# Fitting an antibody Fv to a tetratricopeptide repeat protein

This site mixes two kinds of chemistry. Tyrosine and aliphatic side chains offer surface to bury, but they lie among carboxylates and an arginine, which are costly to strip of water. A binder has to cover the first kind while accommodating the second. The target is a tetratricopeptide repeat protein from Enterobacteriaceae, possibly just one domain of it.

Target sequence: MTSLKTSIKTITYLSDIGCLEIQGASLDYQAAFEWFTKAAECNDATAWYNLAIMYHYGEGRPVDLRQALDLYRKVQSSGTRDVSQEIRETEDLL

Starting Fv: VH: EVQLQQSGAELVKPGASVKLSCTSSGFTFSLQVFQWVKQRPEEGLEWIGRILSHNGKTKYDPKFQGKATITVDTSSNTAYLQLNSLTSEDTALYYCTRPPLPIRGKVDYWGQGTLVTVSA VL: DIQMTQSPASLSASVGETVTITCRASGNIDDYLSWFQQKQGKSPQLLVYSASNLADGVPSRFSGSGSGTQYSLKINSLQPEDFGTYYCQHNYNKLGTFGGGTKLEIK

Predicted starting complex, target first:
Amino acid sequence: MTSLKTSIKTITYLSDIGCLEIQGASLDYQAAFEWFTKAAECNDATAWYNLAIMYHYGEGRPVDLRQALDLYRKVQSSGTRDVSQEIRETEDLL
Amino acid sequence: EVQLQQSGAELVKPGASVKLSCTSSGFTFSLQVFQWVKQRPEEGLEWIGRILSHNGKTKYDPKFQGKATITVDTSSNTAYLQLNSLTSEDTALYYCTRPPLPIRGKVDYWGQGTLVTVSA
Amino acid sequence: DIQMTQSPASLSASVGETVTITCRASGNIDDYLSWFQQKQGKSPQLLVYSASNLADGVPSRFSGSGSGTQYSLKINSLQPEDFGTYYCQHNYNKLGTFGGGTKLEIK
Repeated sequence: MTSLKTSIKTITYLSDIGCLEIQGASLDYQAAFEWFTKAAECNDATAWYNLAIMYHYGEGRPVDLRQALDLYRKVQSSGTRDVSQEIRETEDLL
Repeated sequence: EVQLQQSGAELVKPGASVKLSCTSSGFTFSLQVFQWVKQRPEEGLEWIGRILSHNGKTKYDPKFQGKATITVDTSSNTAYLQLNSLTSEDTALYYCTRPPLPIRGKVDYWGQGTLVTVSA
Repeated sequence: DIQMTQSPASLSASVGETVTITCRASGNIDDYLSWFQQKQGKSPQLLVYSASNLADGVPSRFSGSGSGTQYSLKINSLQPEDFGTYYCQHNYNKLGTFGGGTKLEIK
């Protein structure tokens, strides 16, 4: 099942981006996906990155490597974060 | 705690088939990549192939085309290796392994190995 | 298909020495190269992935380098626990071919 450490990191990240308010520690990948989706509507490239990770690994959503790759490429084009390794890892599994 | 638990040793006759299993536990995400590796006694490692759990896509070393079939059951997080038309050259220790997925961890995982002995 | 040539096949060294093991690919593998250690009677363990990235828990005396078709694993200041067999593996084009291995023995 979901690792406590992984879920805590996800919740902490959502709190840090300022687009969502989070109270306490809640272990729910589906809720995290919904929160990142809302944050992405704020044009936050970090939200795009985390959605890409969730599609890549199947966290809160079924795995979708093409969607993950599309989102990673948006992040790379934004210049906010170098995701060349994420792109490489995703392409290796396509 | 991540673990790969493999099925027990097999003693089989030439010409038979065998199906080995590898069950994954302790992962927090559904993306799983299972690989199978052969090691004959006192010899090196040979990569057999891999399977992606979410779509069942496989890739094999050409040497194992027709010899090996890798499958996965996502509901039980179990990968399988079927070996056909067994000969003495198939007597080996068979490992299942999961490669690192560096975004979520920079460690690989190996099962304990399953010994297959092909003997008359 | 891309073949891996690992050298030397065996190596004898003393504790405290520095050793280098090499792998050559028959074609460009674009840093899709891993290194593994296998101790007698144990499962292999990852040391290095993507040519130069150290796996978690691996001592810093291990380092990987190289690019294109030529790759090396360097072990600085050998310790008693470093003796065993080392393998490279390419992961290019979704394959996973191993090199022939290098048996590292105490001198």

All structures and binding effects here are predicted, not measured. Numbering is sequential along each chain. Antibody residues are labelled heavy or light, and the parent is the best design so far.

## Variant 1

Heavy R104Y + light D30E is a much poorer predicted binder than the starting design. Heavy Arg104, in CDR-H3, lies against target Tyr57 and pairs with Glu59, while light Asp30, in CDR-L1, pairs with target Arg88. The variant has no reliable pose, and the two replacements cannot be separated.

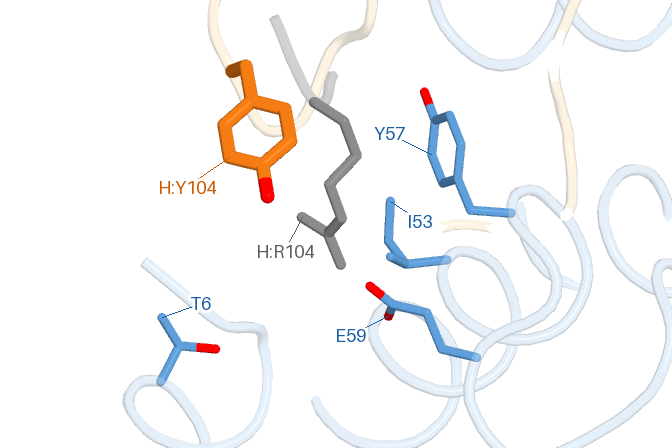
Heavy R104Y near target Ile53, Tyr57 and Glu59, with the old side chain gray, the new one orange and the target blue. The close-ups each come from a single predicted structure, whose polar contacts are dashed; only those that persist from model to model count as bonds in the text.

## Variant 2

Light Y32R gives a better predicted binder and becomes the parent. The tyrosine, in CDR-L1, simply rests on target Arg88. Arginine keeps that packing and adds a salt bridge to Asp92, while heavy Arg50 loses its own bridge there. The new pairing apparently outweighs having two positive charges close together.

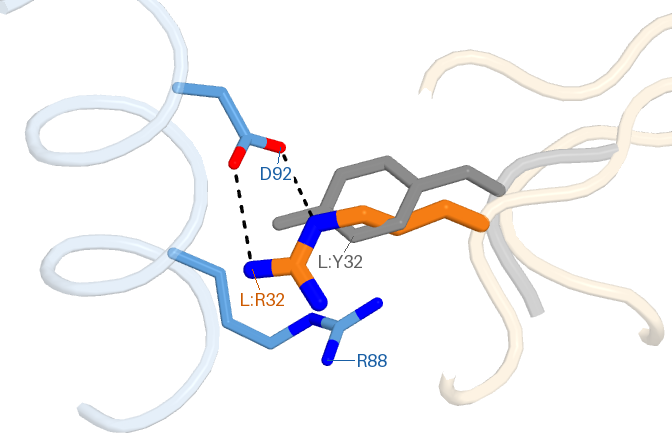
Light Y32R beside target Arg88 and Asp92.

## Variant 3

With heavy F29M, predicted binding is essentially unchanged, and the parent stays. Methionine covers target Tyr57 from CDR-H1 as phenylalanine does, although heavy Leu31 loses a backbone hydrogen bond. A ring seems dispensable here.

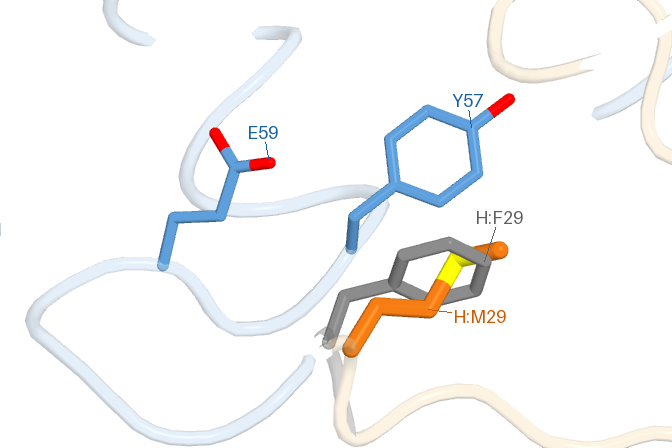
Heavy F29M near target Tyr57 and Glu59.

## Variant 4

Heavy L31N makes a far poorer predicted binder. The leucine sits among target His56, Tyr57, Val63 and Leu93, with its main chain bonded to that of Tyr57. Asparagine yields no dependable pose, probably because a polar amide is a bad fit for this largely nonpolar patch.

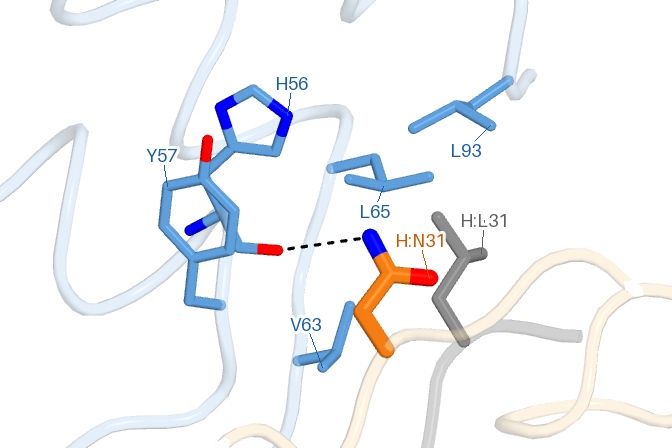
Heavy L31N among target His56, Tyr57, Val63, Leu65 and Leu93.

## Variant 5

Heavy R50K + light N91I is also a much poorer predicted binder. Heavy Arg50, in CDR-H2, hydrogen-bonds to the backbone of target Asp92 and leans on Leu93; light Asn91, in CDR-L3, only grazes Asp92. Lysine keeps the charge but lacks arginine's hydrogen-bonding geometry. With no credible pose, either replacement could be responsible.

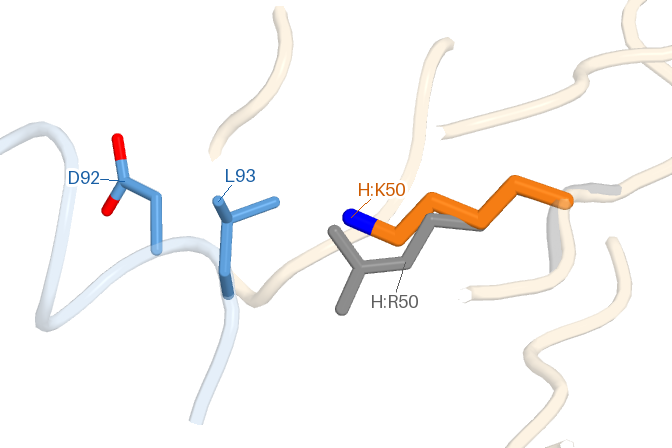
Heavy R50K, overlaid on the parent's pose, near target Asp92 and Leu93.

## Variant 6

Combining heavy F29W + S30Y produces a far poorer predicted binder. In the parent, heavy Phe29 covers target Tyr57, and heavy Ser30 bonds to the backbone of Tyr57 and Gly58. Neither new ring holds a steady contact, and heavy His54 leaves target Val63 and Leu65 for Leu93. The added bulk may keep CDR-H1 from seating.

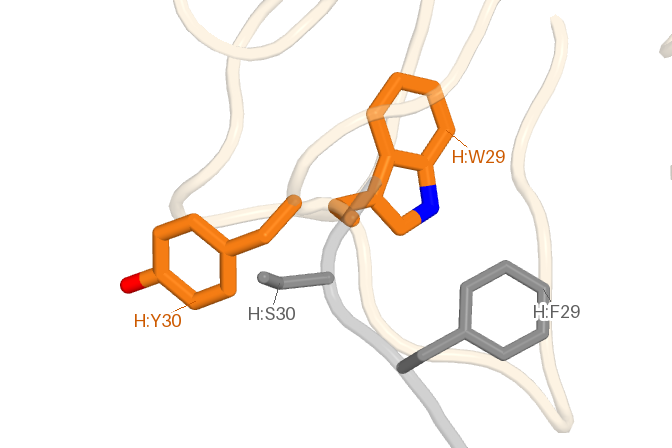
Heavy F29W + S30Y, with the parent overlaid on the new pose and no target residue close enough to draw.

## Variant 7

Heavy I103Y + R104F is a much poorer predicted binder. Heavy Ile103 spans target Ile53, Tyr57, Glu86 and Glu89, with a backbone hydrogen bond to the last; tyrosine retains only Ile53 and Tyr57. Heavy Phe104 touches target Thr2 and Tyr57 but cannot pair with Glu59. Aromatic packing seems a weak substitute for the lost polar contacts.

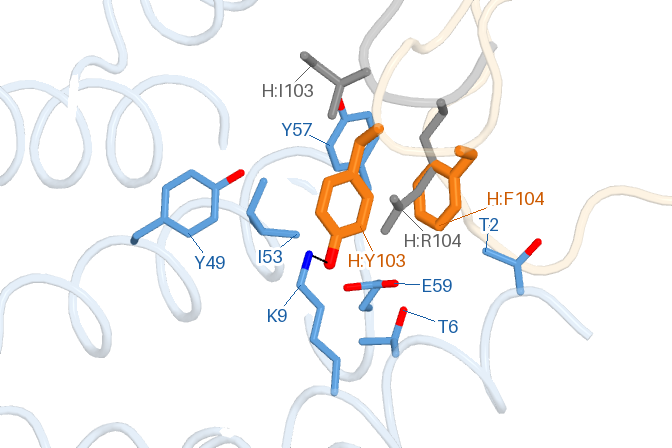
Heavy I103Y + R104F near target Thr2, Ile53, Tyr57 and Glu59.

## Variant 8

The pair heavy L31F + light D30I gives a far poorer predicted binder, without a trustworthy pose. Phenylalanine may crowd the patch that heavy Leu31 fills, and isoleucine removes the salt bridge from light Asp30 to target Arg88. Either could account for the loss.

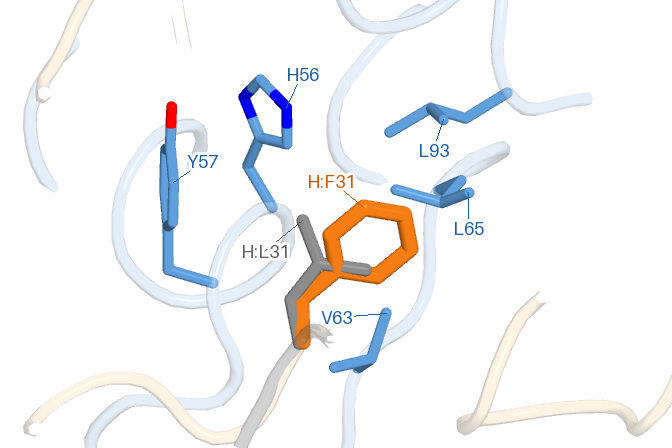
Heavy L31F, overlaid on the parent's pose, among target His56, Tyr57, Val63, Leu65 and Leu93.

## Variant 9

Heavy R104H alone is a much poorer predicted binder. Histidine hydrogen-bonds to target Tyr57 and Glu89, but the Glu59 salt bridge is gone. The pose shifts, and heavy Ser30 and Leu31 lose their bonds to the target backbone. A short, mostly neutral side chain apparently cannot hold the arrangement that arginine supports.

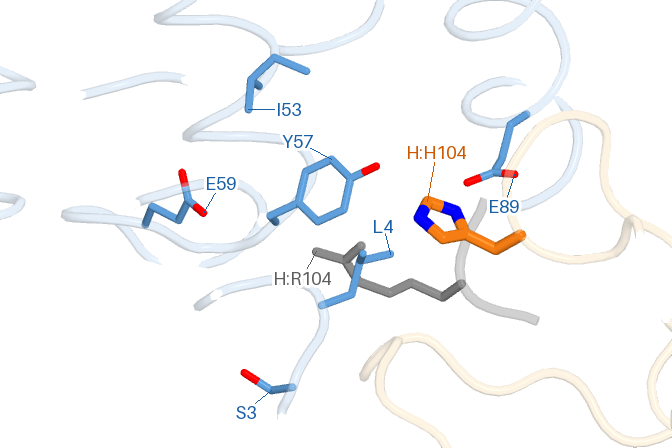
Heavy R104H near target Tyr57, Glu59 and Glu89.

## Variant 10

Heavy I103M + R104F again yields a far poorer predicted binder, and no convincing pose. Methionine stays hydrophobic where heavy Ile103 meets target Ile53 and Tyr57, but phenylalanine removes the charge facing Glu59. That loss may be enough, leaving methionine's own effect unknown.

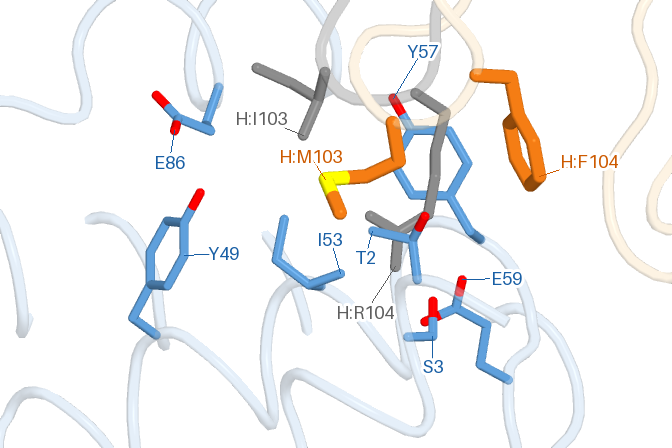
Heavy I103M + R104F, overlaid on the parent's pose, near target Ile53, Tyr57, Glu59 and Glu86.

## Variant 11

On its own, heavy R104Y is a much poorer predicted binder, with no settled pose. Tyrosine could in principle lie against target Tyr57, but it cannot form a salt bridge with Glu59. This replacement may therefore explain variant 1 without any help from light D30E.

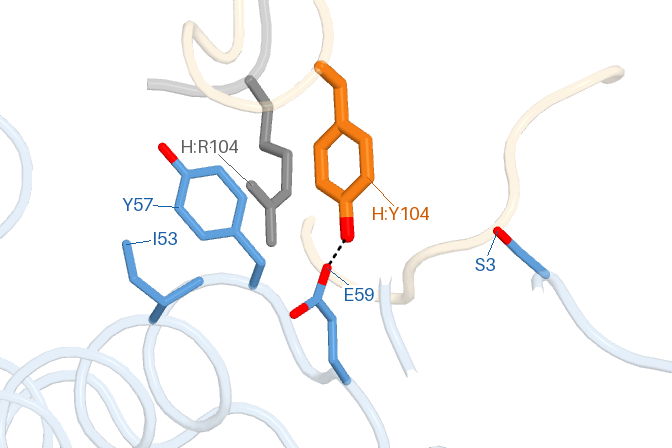
Heavy R104Y near target Ser3, Ile53, Tyr57 and Glu59.

## Variant 12

Heavy S30G + I103V is a better predicted binder, and both replacements carry forward. Heavy Gly30 keeps the main-chain bond to target Tyr57 but loses serine's bond to Gly58. Heavy Val103 gives up target Ile53 while holding Tyr57, Glu86 and Glu89, and heavy Leu101 takes over from heavy Pro102 in packing against Glu89. Smaller residues may let the loops settle more comfortably, though neither can be credited alone.

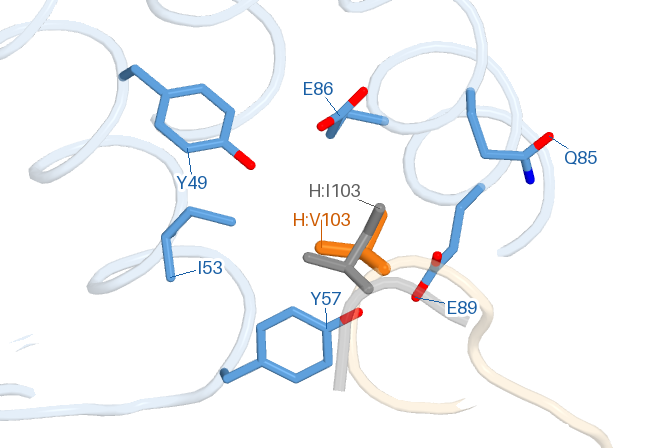
Heavy I103V near target Ile53, Tyr57, Glu86 and Glu89.

## Variant 13

Heavy F29Y + K57E is neither a better nor a poorer predicted binder, so it is set aside. Tyrosine covers target Tyr57 as phenylalanine does. In CDR-H2, heavy Lys57 has no steady contact, and the glutamate merely brushes target Leu93. Heavy Arg50 and light Lys94 each lose a hydrogen bond to the target backbone, at no evident net cost.

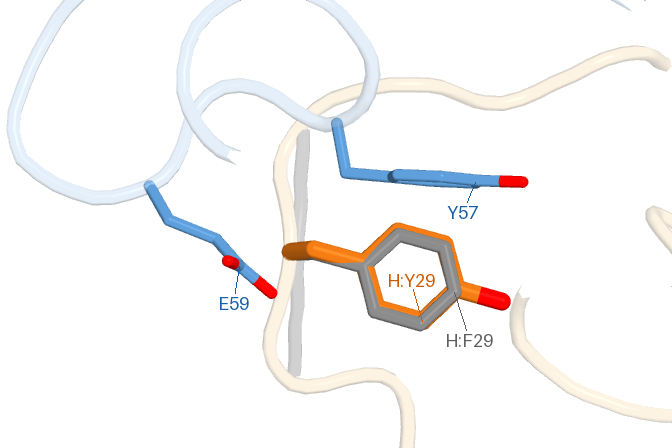
Heavy F29Y near target Tyr57 and Glu59.

## Variant 14

Heavy L31N + light K94R gives a far poorer predicted binder that lacks a reliable pose. Light Lys94, in CDR-L3, bonds to the backbone of target Glu91 and Leu94, as arginine might also do. Since heavy L31N alone is already damaging in variant 4, this says little about the arginine.

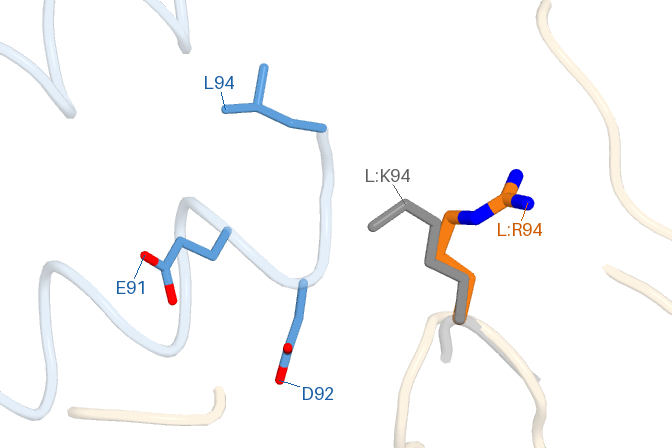
Light K94R, overlaid on the parent's pose, near target Glu91, Asp92 and Leu94.

## Variant 15

A better predicted binder comes from heavy F29Y + G105D, which becomes the parent. Heavy Tyr29 keeps the packing on target Tyr57, and heavy Arg50 gains contact with Leu93. Neither glycine nor aspartate at heavy 105 steadily touches the target, so the contacts hardly explain the gain. Variant 13 hints that the aspartate matters, perhaps by shaping CDR-H3, but neither replacement is tested alone.

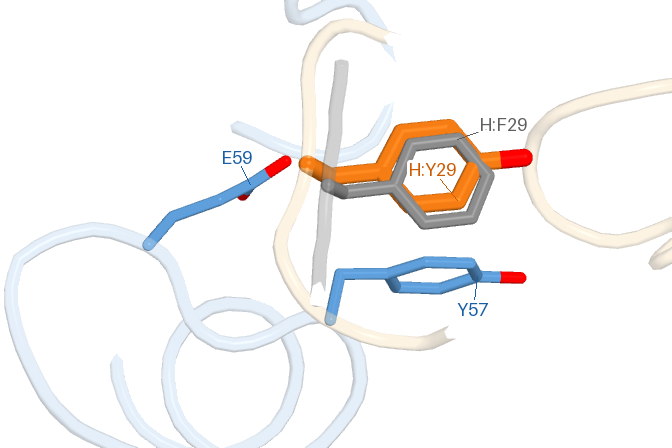
Heavy F29Y beside target Tyr57 and Glu59.

## Variant 16

Heavy Y29N + V103P is a much poorer predicted binder. Asparagine still touches target Tyr57. Proline keeps Tyr57 and Glu86 but loses valine's packing and backbone hydrogen bond with Glu89, consistent with its having no amide hydrogen. Heavy Leu101 also leaves Tyr57, and heavy Arg50 lets go of target Asp92 and Leu93.

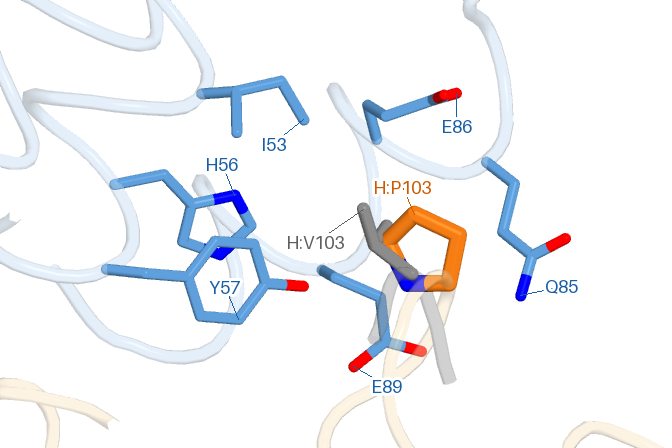
Heavy V103P near target Tyr57, Glu86 and Glu89.

## Variant 17

Heavy L101F + light R32S makes a poorer predicted binder. In CDR-H3, phenylalanine keeps leucine's packing and backbone bond with target Tyr57, but both it and heavy Val103 lose Glu89. Light Ser32 scarcely reaches target Arg88 and forfeits the Asp92 salt bridge. Both changes plausibly loosen the hold on the acidic helix.

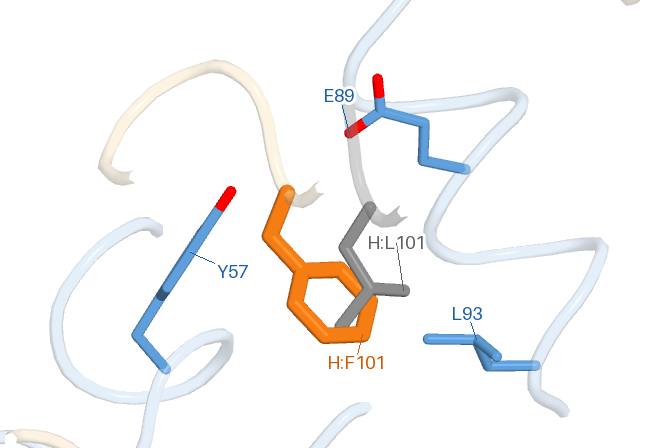
Heavy L101F near target Tyr57, Glu89 and Leu93.

## Variant 18

Heavy V103P + light R32Y is a far poorer predicted binder. Proline again loses target Glu89, and heavy Leu101 comes away from Tyr57 and Glu89. The restored light Tyr32 rests on target Arg88 without pairing with Asp92, undoing the replacement favored in variant 2. Proline is suspect in both its variants, though never isolated.

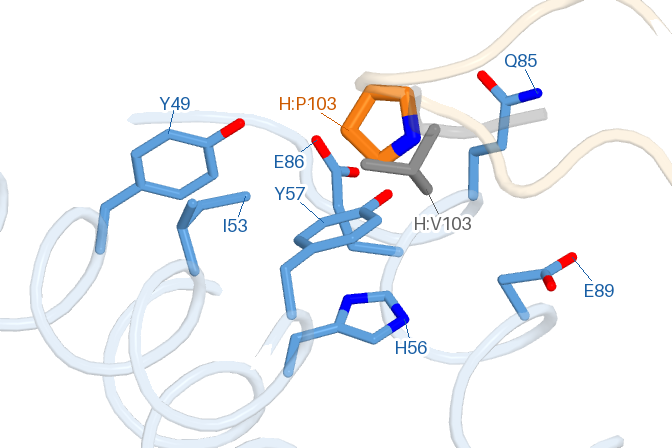
Heavy V103P among target Ile53, Tyr57, Glu86 and Glu89.

## What this target wants

The best design overall is variant 15, carrying heavy F29Y + S30G + I103V + G105D and light Y32R. It is a far better predicted binder than the start, with a moderately confident interface.

Final Fv: VH: EVQLQQSGAELVKPGASVKLSCTSSGFTYGLQVFQWVKQRPEEGLEWIGRILSHNGKTKYDPKFQGKATITVDTSSNTAYLQLNSLTSEDTALYYCTRPPLPVRDKVDYWGQGTLVTVSA VL: DIQMTQSPASLSASVGETVTITCRASGNIDDRLSWFQQKQGKSPQLLVYSASNLADGVPSRFSGSGSGTQYSLKINSLQPEDFGTYYCQHNYNKLGTFGGGTKLEIK

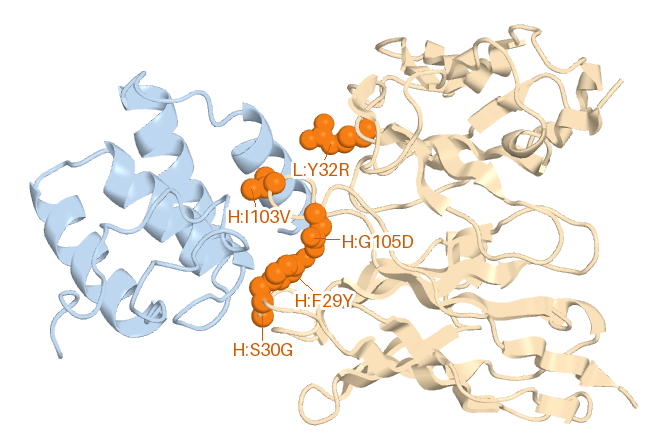
The final complex, with the target pale blue, the binder pale orange and side chains that differ from the start as orange spheres.

The predictions favor enclosing target Tyr57 between CDR-H1 and CDR-H3, with packing and backbone hydrogen bonds. Heavy Leu31 supplies an aliphatic side chain for target Val63 and Leu93, flanked by heavy Leu52 and His54. Heavy 29 accepts phenylalanine, methionine or tyrosine. The preferred designs keep heavy 30 small, with heavy Leu101 and a compact, branched residue at heavy 103 against target Tyr57 and Glu89.

Around this core, the predictions favor arginine at heavy 104 for target Glu59 and at light 32 for Asp92. Heavy Arg50, light Asp30 and light Lys94 are worth retaining, although none is varied alone. The clearest things to avoid are asparagine at heavy 31 and neutral rings at heavy 104. On evidence from paired replacements only, the predictions also disfavor proline at heavy 103 and extra bulk across CDR-H1.